Shaping an antibody against general stress protein 14

The target is general stress protein 14, a bacterial protein, possibly represented here by just one domain. The binding site spans several helices and their neighbouring loops, mixing charged side chains, hydrophobic patches and exposed backbone. All structures and binding effects here come from computer prediction, not from experiments.

Target sequence: MVKESDVCLKTLVVVAHPNLQQSRVNKRWVEELRKHSGEVTVHDLYGAYPEKVLDIGREQALLAECERLVLQFPLQWYSTPPLLKQWLDEVFTTAWLFGPGGKAVAGKELLLAVSIGGAEETYEAGGLIGYTISELTRPLQAFANQIGMTMLPHFKFHGANQAADEQIESSAERYVRHILTPELDPRIARQRMLNEMKQKMQATL

Starting antibody Fv: VH: EVQLVESGGGLVQPGGSLRLSCAASGYDVSSYYMHWVRQAPGKGLEWVGYNIDYRLRENYNEKFKGRFTISSDKSKNTAYLQMNSLRAEDTAVYYCSRGRGVRHLSYWGQGTLVTVSS VL: DIQMTQSPSSLSASVGDRVTITCRASQANGYVLAWYQQKPGKAPKLLIYSASNLQTGVPSRFSGSGSGTDFTLTISSLQPEDFATYYCQEGQSQDLTFGQGTKVEIK

The two are predicted to dock like this:
């Protein structure tokens, strides 16, 4: 029997919702995640820090323990909720990231799980908002690039304000399936395919 | 049951090469970090490096870069430590160890002795 | 490079004694520290991870504490089977560093 400490690589989900208990979508996602506690650590940022005073050492220890970081949040004014921004600013210190001892998060994976109140078509060219979610989250891509994390395909759920209960339920199942997929990085999949082709060519020579 | 068995140790002359094997059973070697740790006679533990196949990543103690290479073969469920340009100070028992991530070395093999001597 | 310094390098104690071993990191690195036990001729065994979490199957007389640069392994009531060498290990930077070891001998 495999001991609990030896289970699959840990995924850390940092949930940043200012009012999680009243959120239909984000609350349901957290409920589904908690069914997978052997594989996923759920960290409710607003619930842990009602006074907004972060324990930086503790947050860094959580990050060090995981191999995949998921930032789960509702899109608010085209960006993250404020405590998530504070978390990014305070926890990822230069000394911790790049000081003696090497690269604290280099090679770890980063994934965004974003709920969006409005319909998907409003976040396209010619739509009412006119910018895609990928465009609006570019600062987080830049952050990942700078600290050596690999950005993975996002999980998005549009129409959160008007979604039916069945759509929300379905989204929770898809969400967990997405973030628990071991090889989610398309660059690794492509490189593995290229390596296999190279080996076959060498064997036929 | 998870088991790790090292082999391939022995006597080798300075400047020589040796490849150690770590045969894994009870799990898929490509899905977990595999570390190598050595211990010179009467000395403490020294981390050599790791690889993780499903992320195509490896990392080494700077001391060994260029001389040691860690790899794995999923079809044989085996990890390898290739050691080149061996020196007398490389004499040690070499352990493989499975980590869930970079830090938790939960399963260890029995070790294999490498002696570098003329 | 983070250096890990253990104190003491060796100690002698009687069965039933409370034993404390310290580990100091050259740089503050949060709560990322593991403790291992090694008996002669055997591979190391993980006791404590993340500074204070007890590995499954490890007796509750073992405990860990500390953060930043200073960490402690405590054996609350030493047993004959605890006669071994103990190592701390830091890994927050993805490069692992072990302390030099502490040998615990029974009087």
């Amino acid at each position: 029997m495999v001991k609990e400490s030896d289970v699959c690589l840990k995924t850390l989900v940092v949930v940043a919702h200012p009012n999680l208990q009243q959120s239909r979508v984000n609350k349901r996602w957290v409920e589904e995640l908690r069914k997978h506690s052997g594989e996923v650590t759920v960290h409710d940022l607003y619930g842990a820090y009602p006074e907004k005073v972060l324990d930086i050492g503790r947050e860094q220890a959580l990050l060090a323990e995981c191999e995949r970081l998921v930032l789960q949040f509702p899109l608010q004014w085209y960006s993250t909720p404020p405590l998530l921004k504070q978390w990014l600013d305070e926890v990822f210190t230069t000394a911790w990231l790049f000081g003696p001892g090497g690269k604290a998060v280099a090679g770890k994976e980063l994934l965004l799980a974003v709920s969006i109140g409005g319909a998907e078509e409003t976040y396209e060219a010619g739509g009412l908002i006119g910018y895609t979610i990928s465009e609006l989250t570019r600062p987080l891509q830049a952050f990942a690039n700078q600290i050596g994390m690999t950005m993975l395909p996002h999980f998005k759920f549009h129409g959160a304000n008007q979604a039916a209960d069945e759509q929300i339920e379905s989204s929770a199942e898809r969400y967990v399936r997405h973030i628990l997929t071991p090889e989610l990085d398309p660059r690794i999949a492509r490189q593995r395919m290229l390596n296999e082709m190279k080996q076959k060519m060498q064997a036929t020579l | 049951e998870v088991q790790l068995v090292e082999s391939g140790g022995g006597l080798v002359q300075p400047g020589g090469s040796l490849r150690l094997s770590c045969a894994a059973s009870g799990y898929d070697v490509s899905s977990y970090y595999m570390h190598w740790v050595r211990q010179a006679p009467g000395k403490g533990l020294e981390w050599v490096g790791y690889n993780i196949d499903y992320r195509l990543r490896e990392n080494y103690n700077e001391k060994f870069k260029g001389r040691f290479t860690i790899s794995s073969d999923k079809s044989k469920n085996t990890a390898y430590l290739q050691m080149n340009s061996l020196r007398a100070e490389d004499t040690a028992v070499y352990y493989c160890s499975r980590g869930r991530g970079v830090r938790h070395l939960s399963y260890w093999g029995q070790g294999t002795l490498v002696t570098v001597s003329s | 490079d983070i250096q890990m310094t253990q104190s003491p390098s060796s100690l002698s104690a009687s069965v039933g004694d409370r034993v404390t071993i310290t580990c100091r990191a050259s740089q503050a690195n949060g709560y990322v520290l593991a403790w291992y036990q090694q008996k002669p001729g055997k591979a190391p065994k993980l006791l404590i991870y993340s500074a204070s979490n007890l590995q499954t199957g490890v007796p509750s007389r073992f405990s860990g504490s500390g953060s930043g640069t200073d960490f402690t392994l405590t054996i609350s009531s030493l047993q004959p089977e605890d006669f071994a060498t103990y190592y701390c290990q830091e890994g927050q930077s993805q490069d692992l560093t072990f302390g030099q070891g502490t040998k615990v001998e029974i009087k």

Antibody residues carry HC for heavy chain or LC for light chain, and all other residues belong to the target. Numbering runs sequentially along each chain. Each step is compared with the baseline, the best design so far.

1. What happens when HC L56D, HC G101S and LC S93A come together? HC L56 rests against I188 and Q191, HC G101 grazes L9 and E67, and LC S93 hydrogen-bonds to the backbone of target G101. The design is predicted to bind more weakly and is dropped. No reliable pose emerges. Placing a charge beside I188 or removing the serine hydroxyl could each be costly, but the three changes cannot be separated.

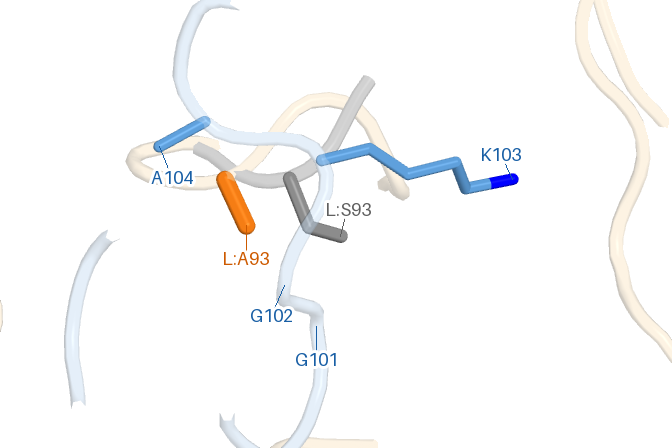
LC S93A beside target G101, G102 and K103, with the old side chain gray, the new one orange and target residues blue. The close-ups each come from a single predicted structure, whose polar contacts are dashed; the text goes by what most predictions agree on, which may be fewer bonds.

2. How does CDR-H2 take to HC R57P, where the arginine lies against G107? The modelled interaction gets weaker, so arginine stays. The antibody cannot be placed with confidence, perhaps because proline restricts the backbone as well as removing a long side chain.

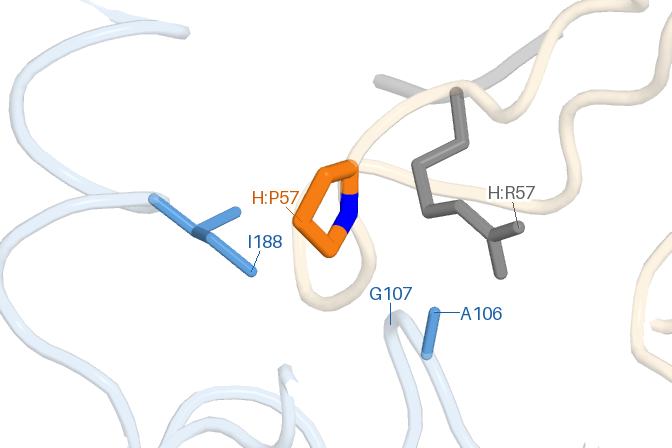
HC R57P near target A106, G107 and I188.

3. Does an extra methylene matter in LC D95E, whose aspartate only brushes target G101? Predicted binding is about the same, and the baseline stands. The glutamate finds no lasting partner, suggesting that this position lies on the fringe of the interface.

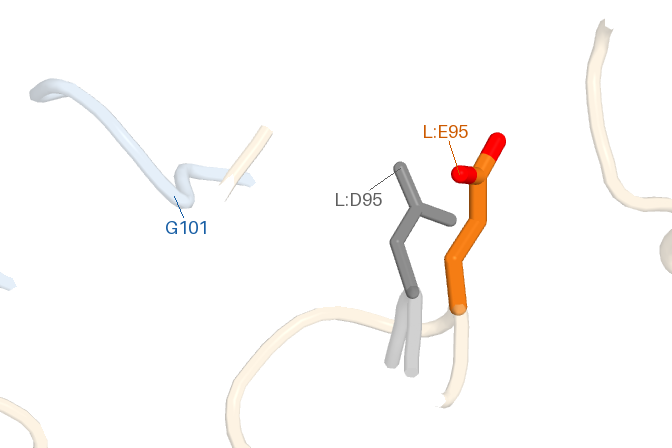
LC D95E near target G101.

4. What about HC Y33T, HC Y54K and HC S106Y? HC Y33 lies against E67 and hydrogen-bonds to it, HC Y54 touches L9 and makes a backbone hydrogen bond to R192, and HC S106 has no regular contact. This combination is predicted to bind more weakly and is set aside. Its placement is uncertain. Losing two aromatic contacts is a plausible cause, though no single change can be blamed.

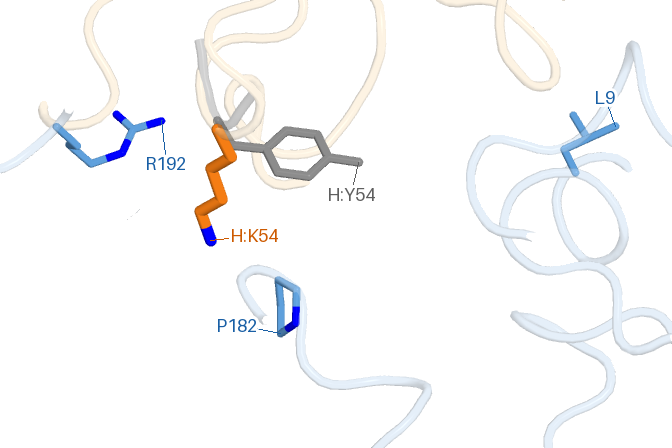
HC Y54K near target L9, P182 and R192.

5. What follows from HC R98A, which trims an arginine that just reaches D6? The modelled interaction hardly changes, and the baseline is retained. Alanine makes no steady contact, while the pose shifts and HC Y32 settles against V7 and L9. Either the arginine contributes little or the new packing compensates.

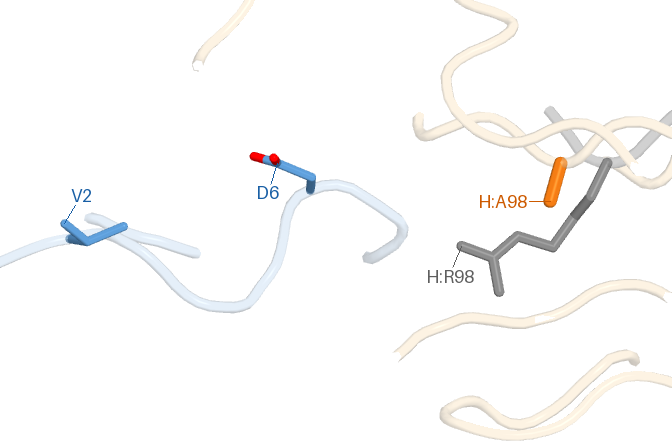
HC R98A near target V2 and D6.

6. Is one positive charge like another in HC R55K? The arginine forms salt bridges with E67 and E109 and hydrogen-bonds to the E67 backbone. The lysine version is predicted to bind more tightly and becomes the baseline. It keeps the E67 salt bridge, lies against E109 without bridging to it, and hydrogen-bonds to the G107 backbone. LC Q27 also gains a bond to the target G101 backbone. The compact amino group may fit between E67 and G107 more easily than arginine's broad tip.

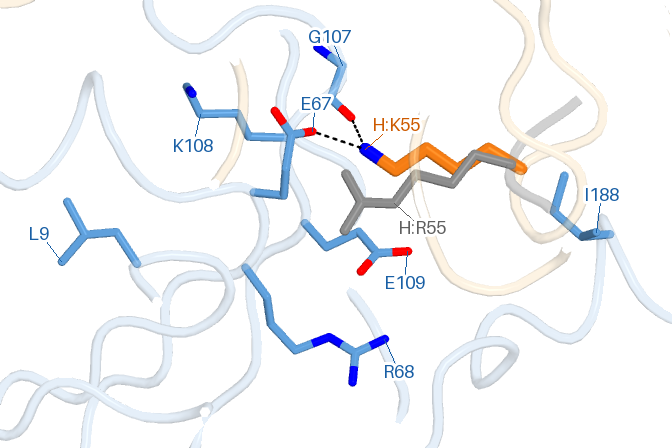
HC R55K among target E67, G107 and E109.

7. What does HC V102D do in CDR-H3, where valine sits against E67? The modelled interaction gets stronger, and the change is kept. The pose shifts, and the aspartate forms a salt bridge with K108, although it also lies near the negative E67. Contacts elsewhere rearrange, with HC Y32 meeting C8 and LC Q27 losing its recent bond. Pairing with K108 probably outweighs the repulsion, though the movement may contribute too.

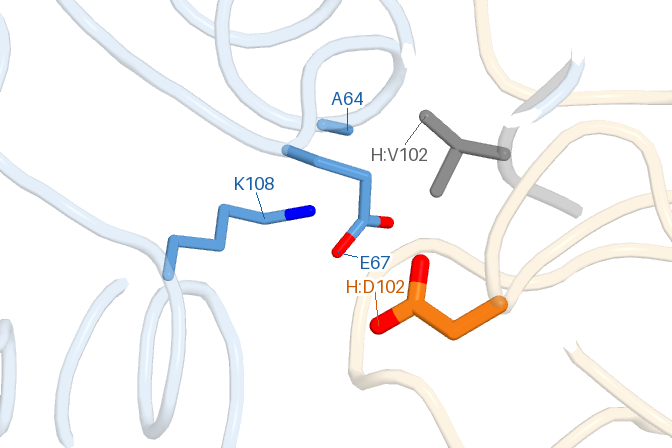
HC V102D near target A64, E67 and K108, with the old binder overlaid on the new pose.

8. How do LC V32M and LC S93T fare together? In the current baseline, the valine touches A61 and the serine touches target G101. The pair is predicted to bind more tightly, and both are carried forward. Methionine extends across A61, A64 and E65, while threonine hydrogen-bonds to the G101 backbone and contacts G101 through K103. LC Q92 also gains a backbone hydrogen bond to W96. Fuller coverage of the helix and loop is the likely benefit, but neither change can claim it alone.

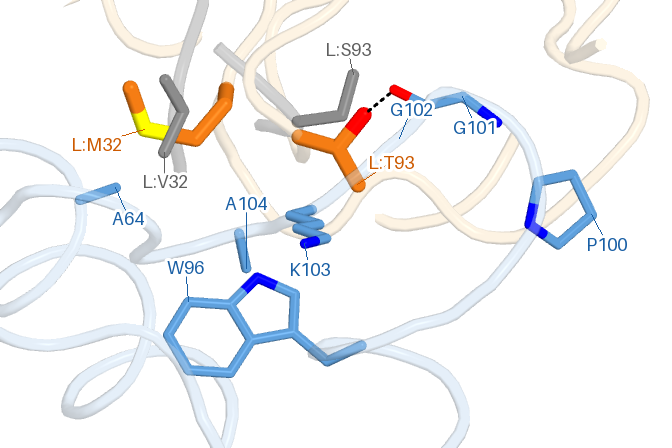
LC V32M and LC S93T near target A64, W96 and G101 through K103.

9. Where do HC S31A, HC L56N and LC Y31L lead? The serine skims C8, the leucine contacts I188 and Q191, and the tyrosine lies on G57. This design is predicted to bind much more weakly and is discarded. The model finds no dependable arrangement. As in step 1, a polar residue replaces HC L56, hinting that hydrophobic contact matters there, but other changes accompany it both times.

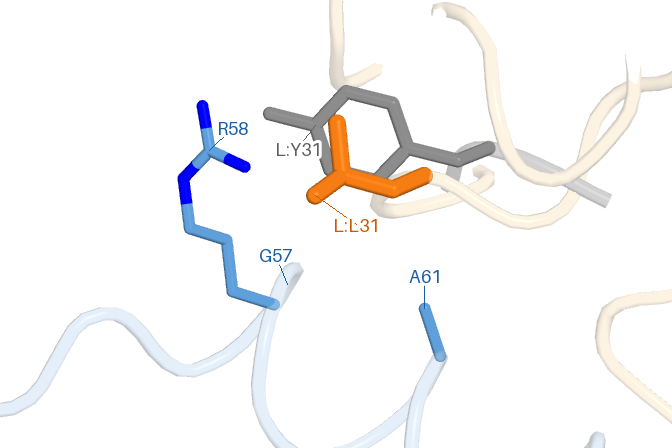
LC Y31L near target G57, R58 and A61.

10. Can asparagine stand in for tyrosine in HC Y33N, where the original both packs against and hydrogen-bonds to E67? The modelled interaction gets far weaker, so tyrosine remains. Asparagine holds no steady contact, and backbone bonds from HC Y54 to R192 and from LC Q92 to W96 disappear. Although it can donate a hydrogen bond, it is probably too short to reach E67, and it lacks the ring's packing surface.

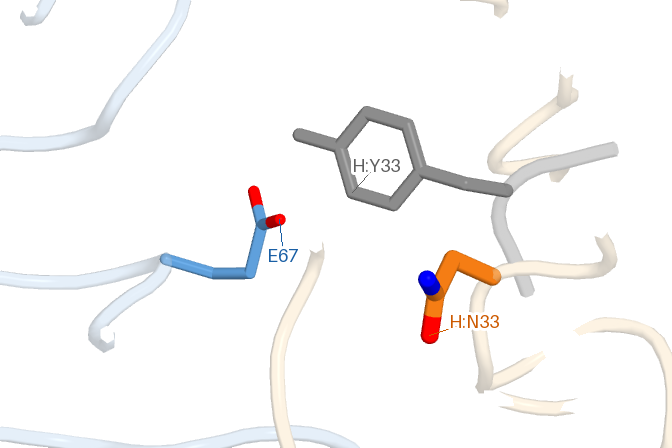
HC Y33N beside target E67.

11. And HC R103F? This arginine rests on A64 and hydrogen-bonds to the A104 backbone, while sitting near the like-charged K108. The variant is predicted to bind far more weakly and is not kept. No convincing pose is found. Phenylalanine removes the charge conflict but cannot donate the hydrogen bond, which may matter more.

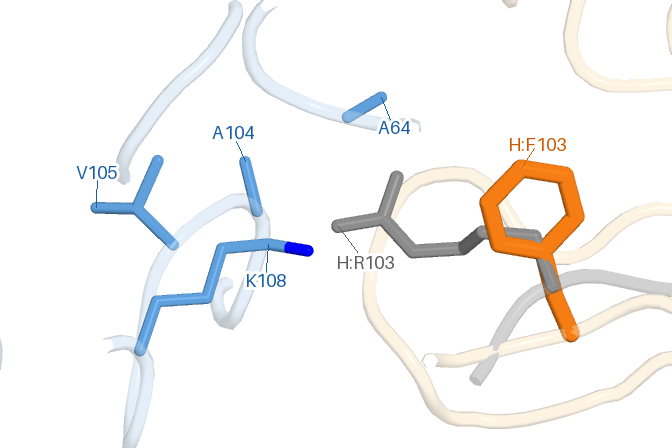
HC R103F near target A64, A104 and K108.

12. What comes of HC S31R, HC Y54I and LC Q92Y? HC S31 grazes C8, HC Y54 makes its backbone bond to R192, and LC Q92 hydrogen-bonds to Q60 while holding W96 through packing and a backbone bond. The modelled interaction gets stronger, and all three enter the baseline. Arginine reaches P182, isoleucine meets E183 and keeps the R192 bond, and tyrosine retains both W96 contacts but loses the Q60 bond. Broader packing may explain the gain, though this step cannot apportion it.

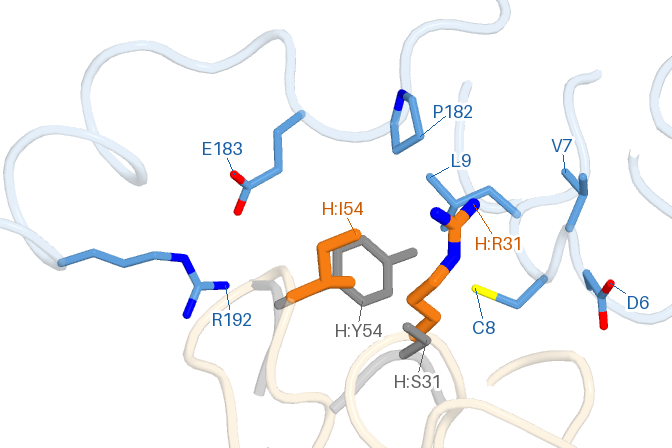
HC S31R and HC Y54I near target C8, P182, E183 and R192.

13. What results from HC Y33F, HC R103D and LC Y31K? The original residues engage E67, the A64 and A104 pair, and the G57 and R58 pair, respectively. The trio is predicted to bind more weakly, leaving the baseline in place. Phenylalanine packs against L9 and E67 but has no hydroxyl for hydrogen bonding. Neither the aspartate nor the lysine keeps a stable contact, and HC D102 loses its K108 salt bridge. Any of these losses could contribute.

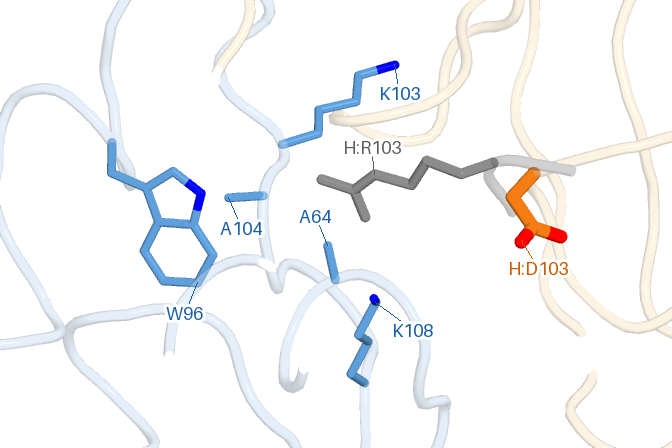
HC R103D near target A64, A104 and K108.

14. What if HC I54Y restores tyrosine where isoleucine touches E183 and bonds through its backbone to R192? Predicted binding is essentially level, so isoleucine stays. Tyrosine packs on L9 instead and preserves the backbone bond. Either bulky side chain seems to serve, suggesting that the gain in step 12 owes more to one or both of the other changes.

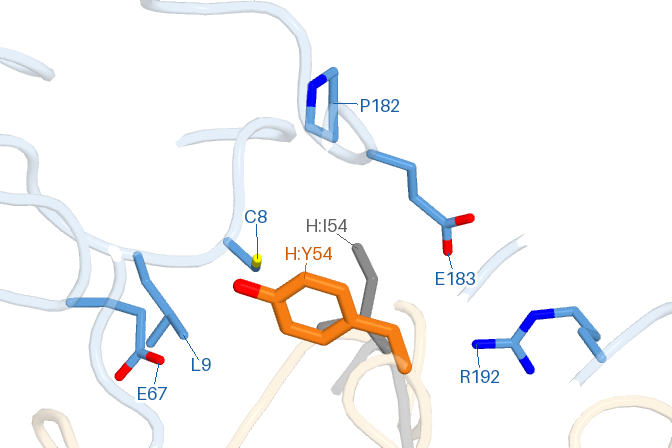
HC I54Y near target L9, E183 and R192.

15. How does HC R103K compare, keeping the charge of the arginine that contacts A64 and the A104 backbone? The modelled interaction gets weaker, and arginine is retained. Lysine scarcely reaches A64 and loses the A104 bond, while LC T93 and LC Q94 give up some contacts with the neighbouring target loop. Taken with the phenylalanine and aspartate variants, this suggests that arginine's reach and hydrogen-bonding geometry matter more than charge alone.

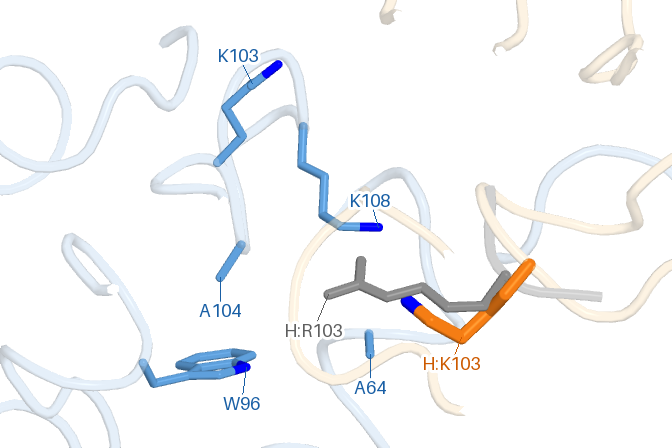
HC R103K near target A64, A104 and K108.

The best design is the one from step 12, predicted to bind far more tightly than the start. It carries HC S31R, Y54I, R55K and V102D, with LC V32M, Q92Y and S93T.

Final antibody Fv: VH: EVQLVESGGGLVQPGGSLRLSCAASGYDVSRYYMHWVRQAPGKGLEWVGYNIDIKLRENYNEKFKGRFTISSDKSKNTAYLQMNSLRAEDTAVYYCSRGRGDRHLSYWGQGTLVTVSS VL: DIQMTQSPSSLSASVGDRVTITCRASQANGYMLAWYQQKPGKAPKLLIYSASNLQTGVPSRFSGSGSGTDFTLTISSLQPEDFATYYCQEGYTQDLTFGQGTKVEIK

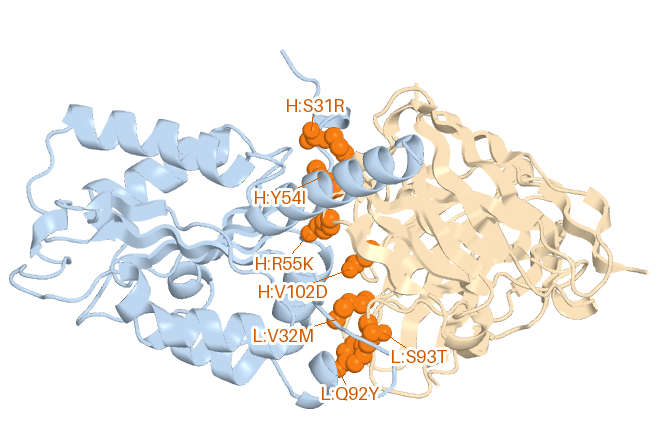
The final complex, with the target pale blue, the antibody pale orange and side chains that differ from the start as orange spheres.

So what does this target want? The predictions favor tyrosine at HC 33 and lysine at HC 55 to hold E67, aspartate at HC 102 to pair with K108, and arginine at HC 103 to reach the A104 backbone. Around I188 and R192, the modelled interface uses the HC D53 salt bridge, a bulky residue at HC 54 and leucine at HC 56. On the light chain, the predictions favor methionine at LC 32 against the A61 helix together with threonine at LC 93 along the G101 loop, beside aromatic contacts from LC Y31 and LC Y92.

They argue against shortening HC Y33, replacing HC R103 or putting proline at HC 57. Less certainly, since these changes come only in groups, they discourage polar residues at HC 56 and loss of the ring at LC 31.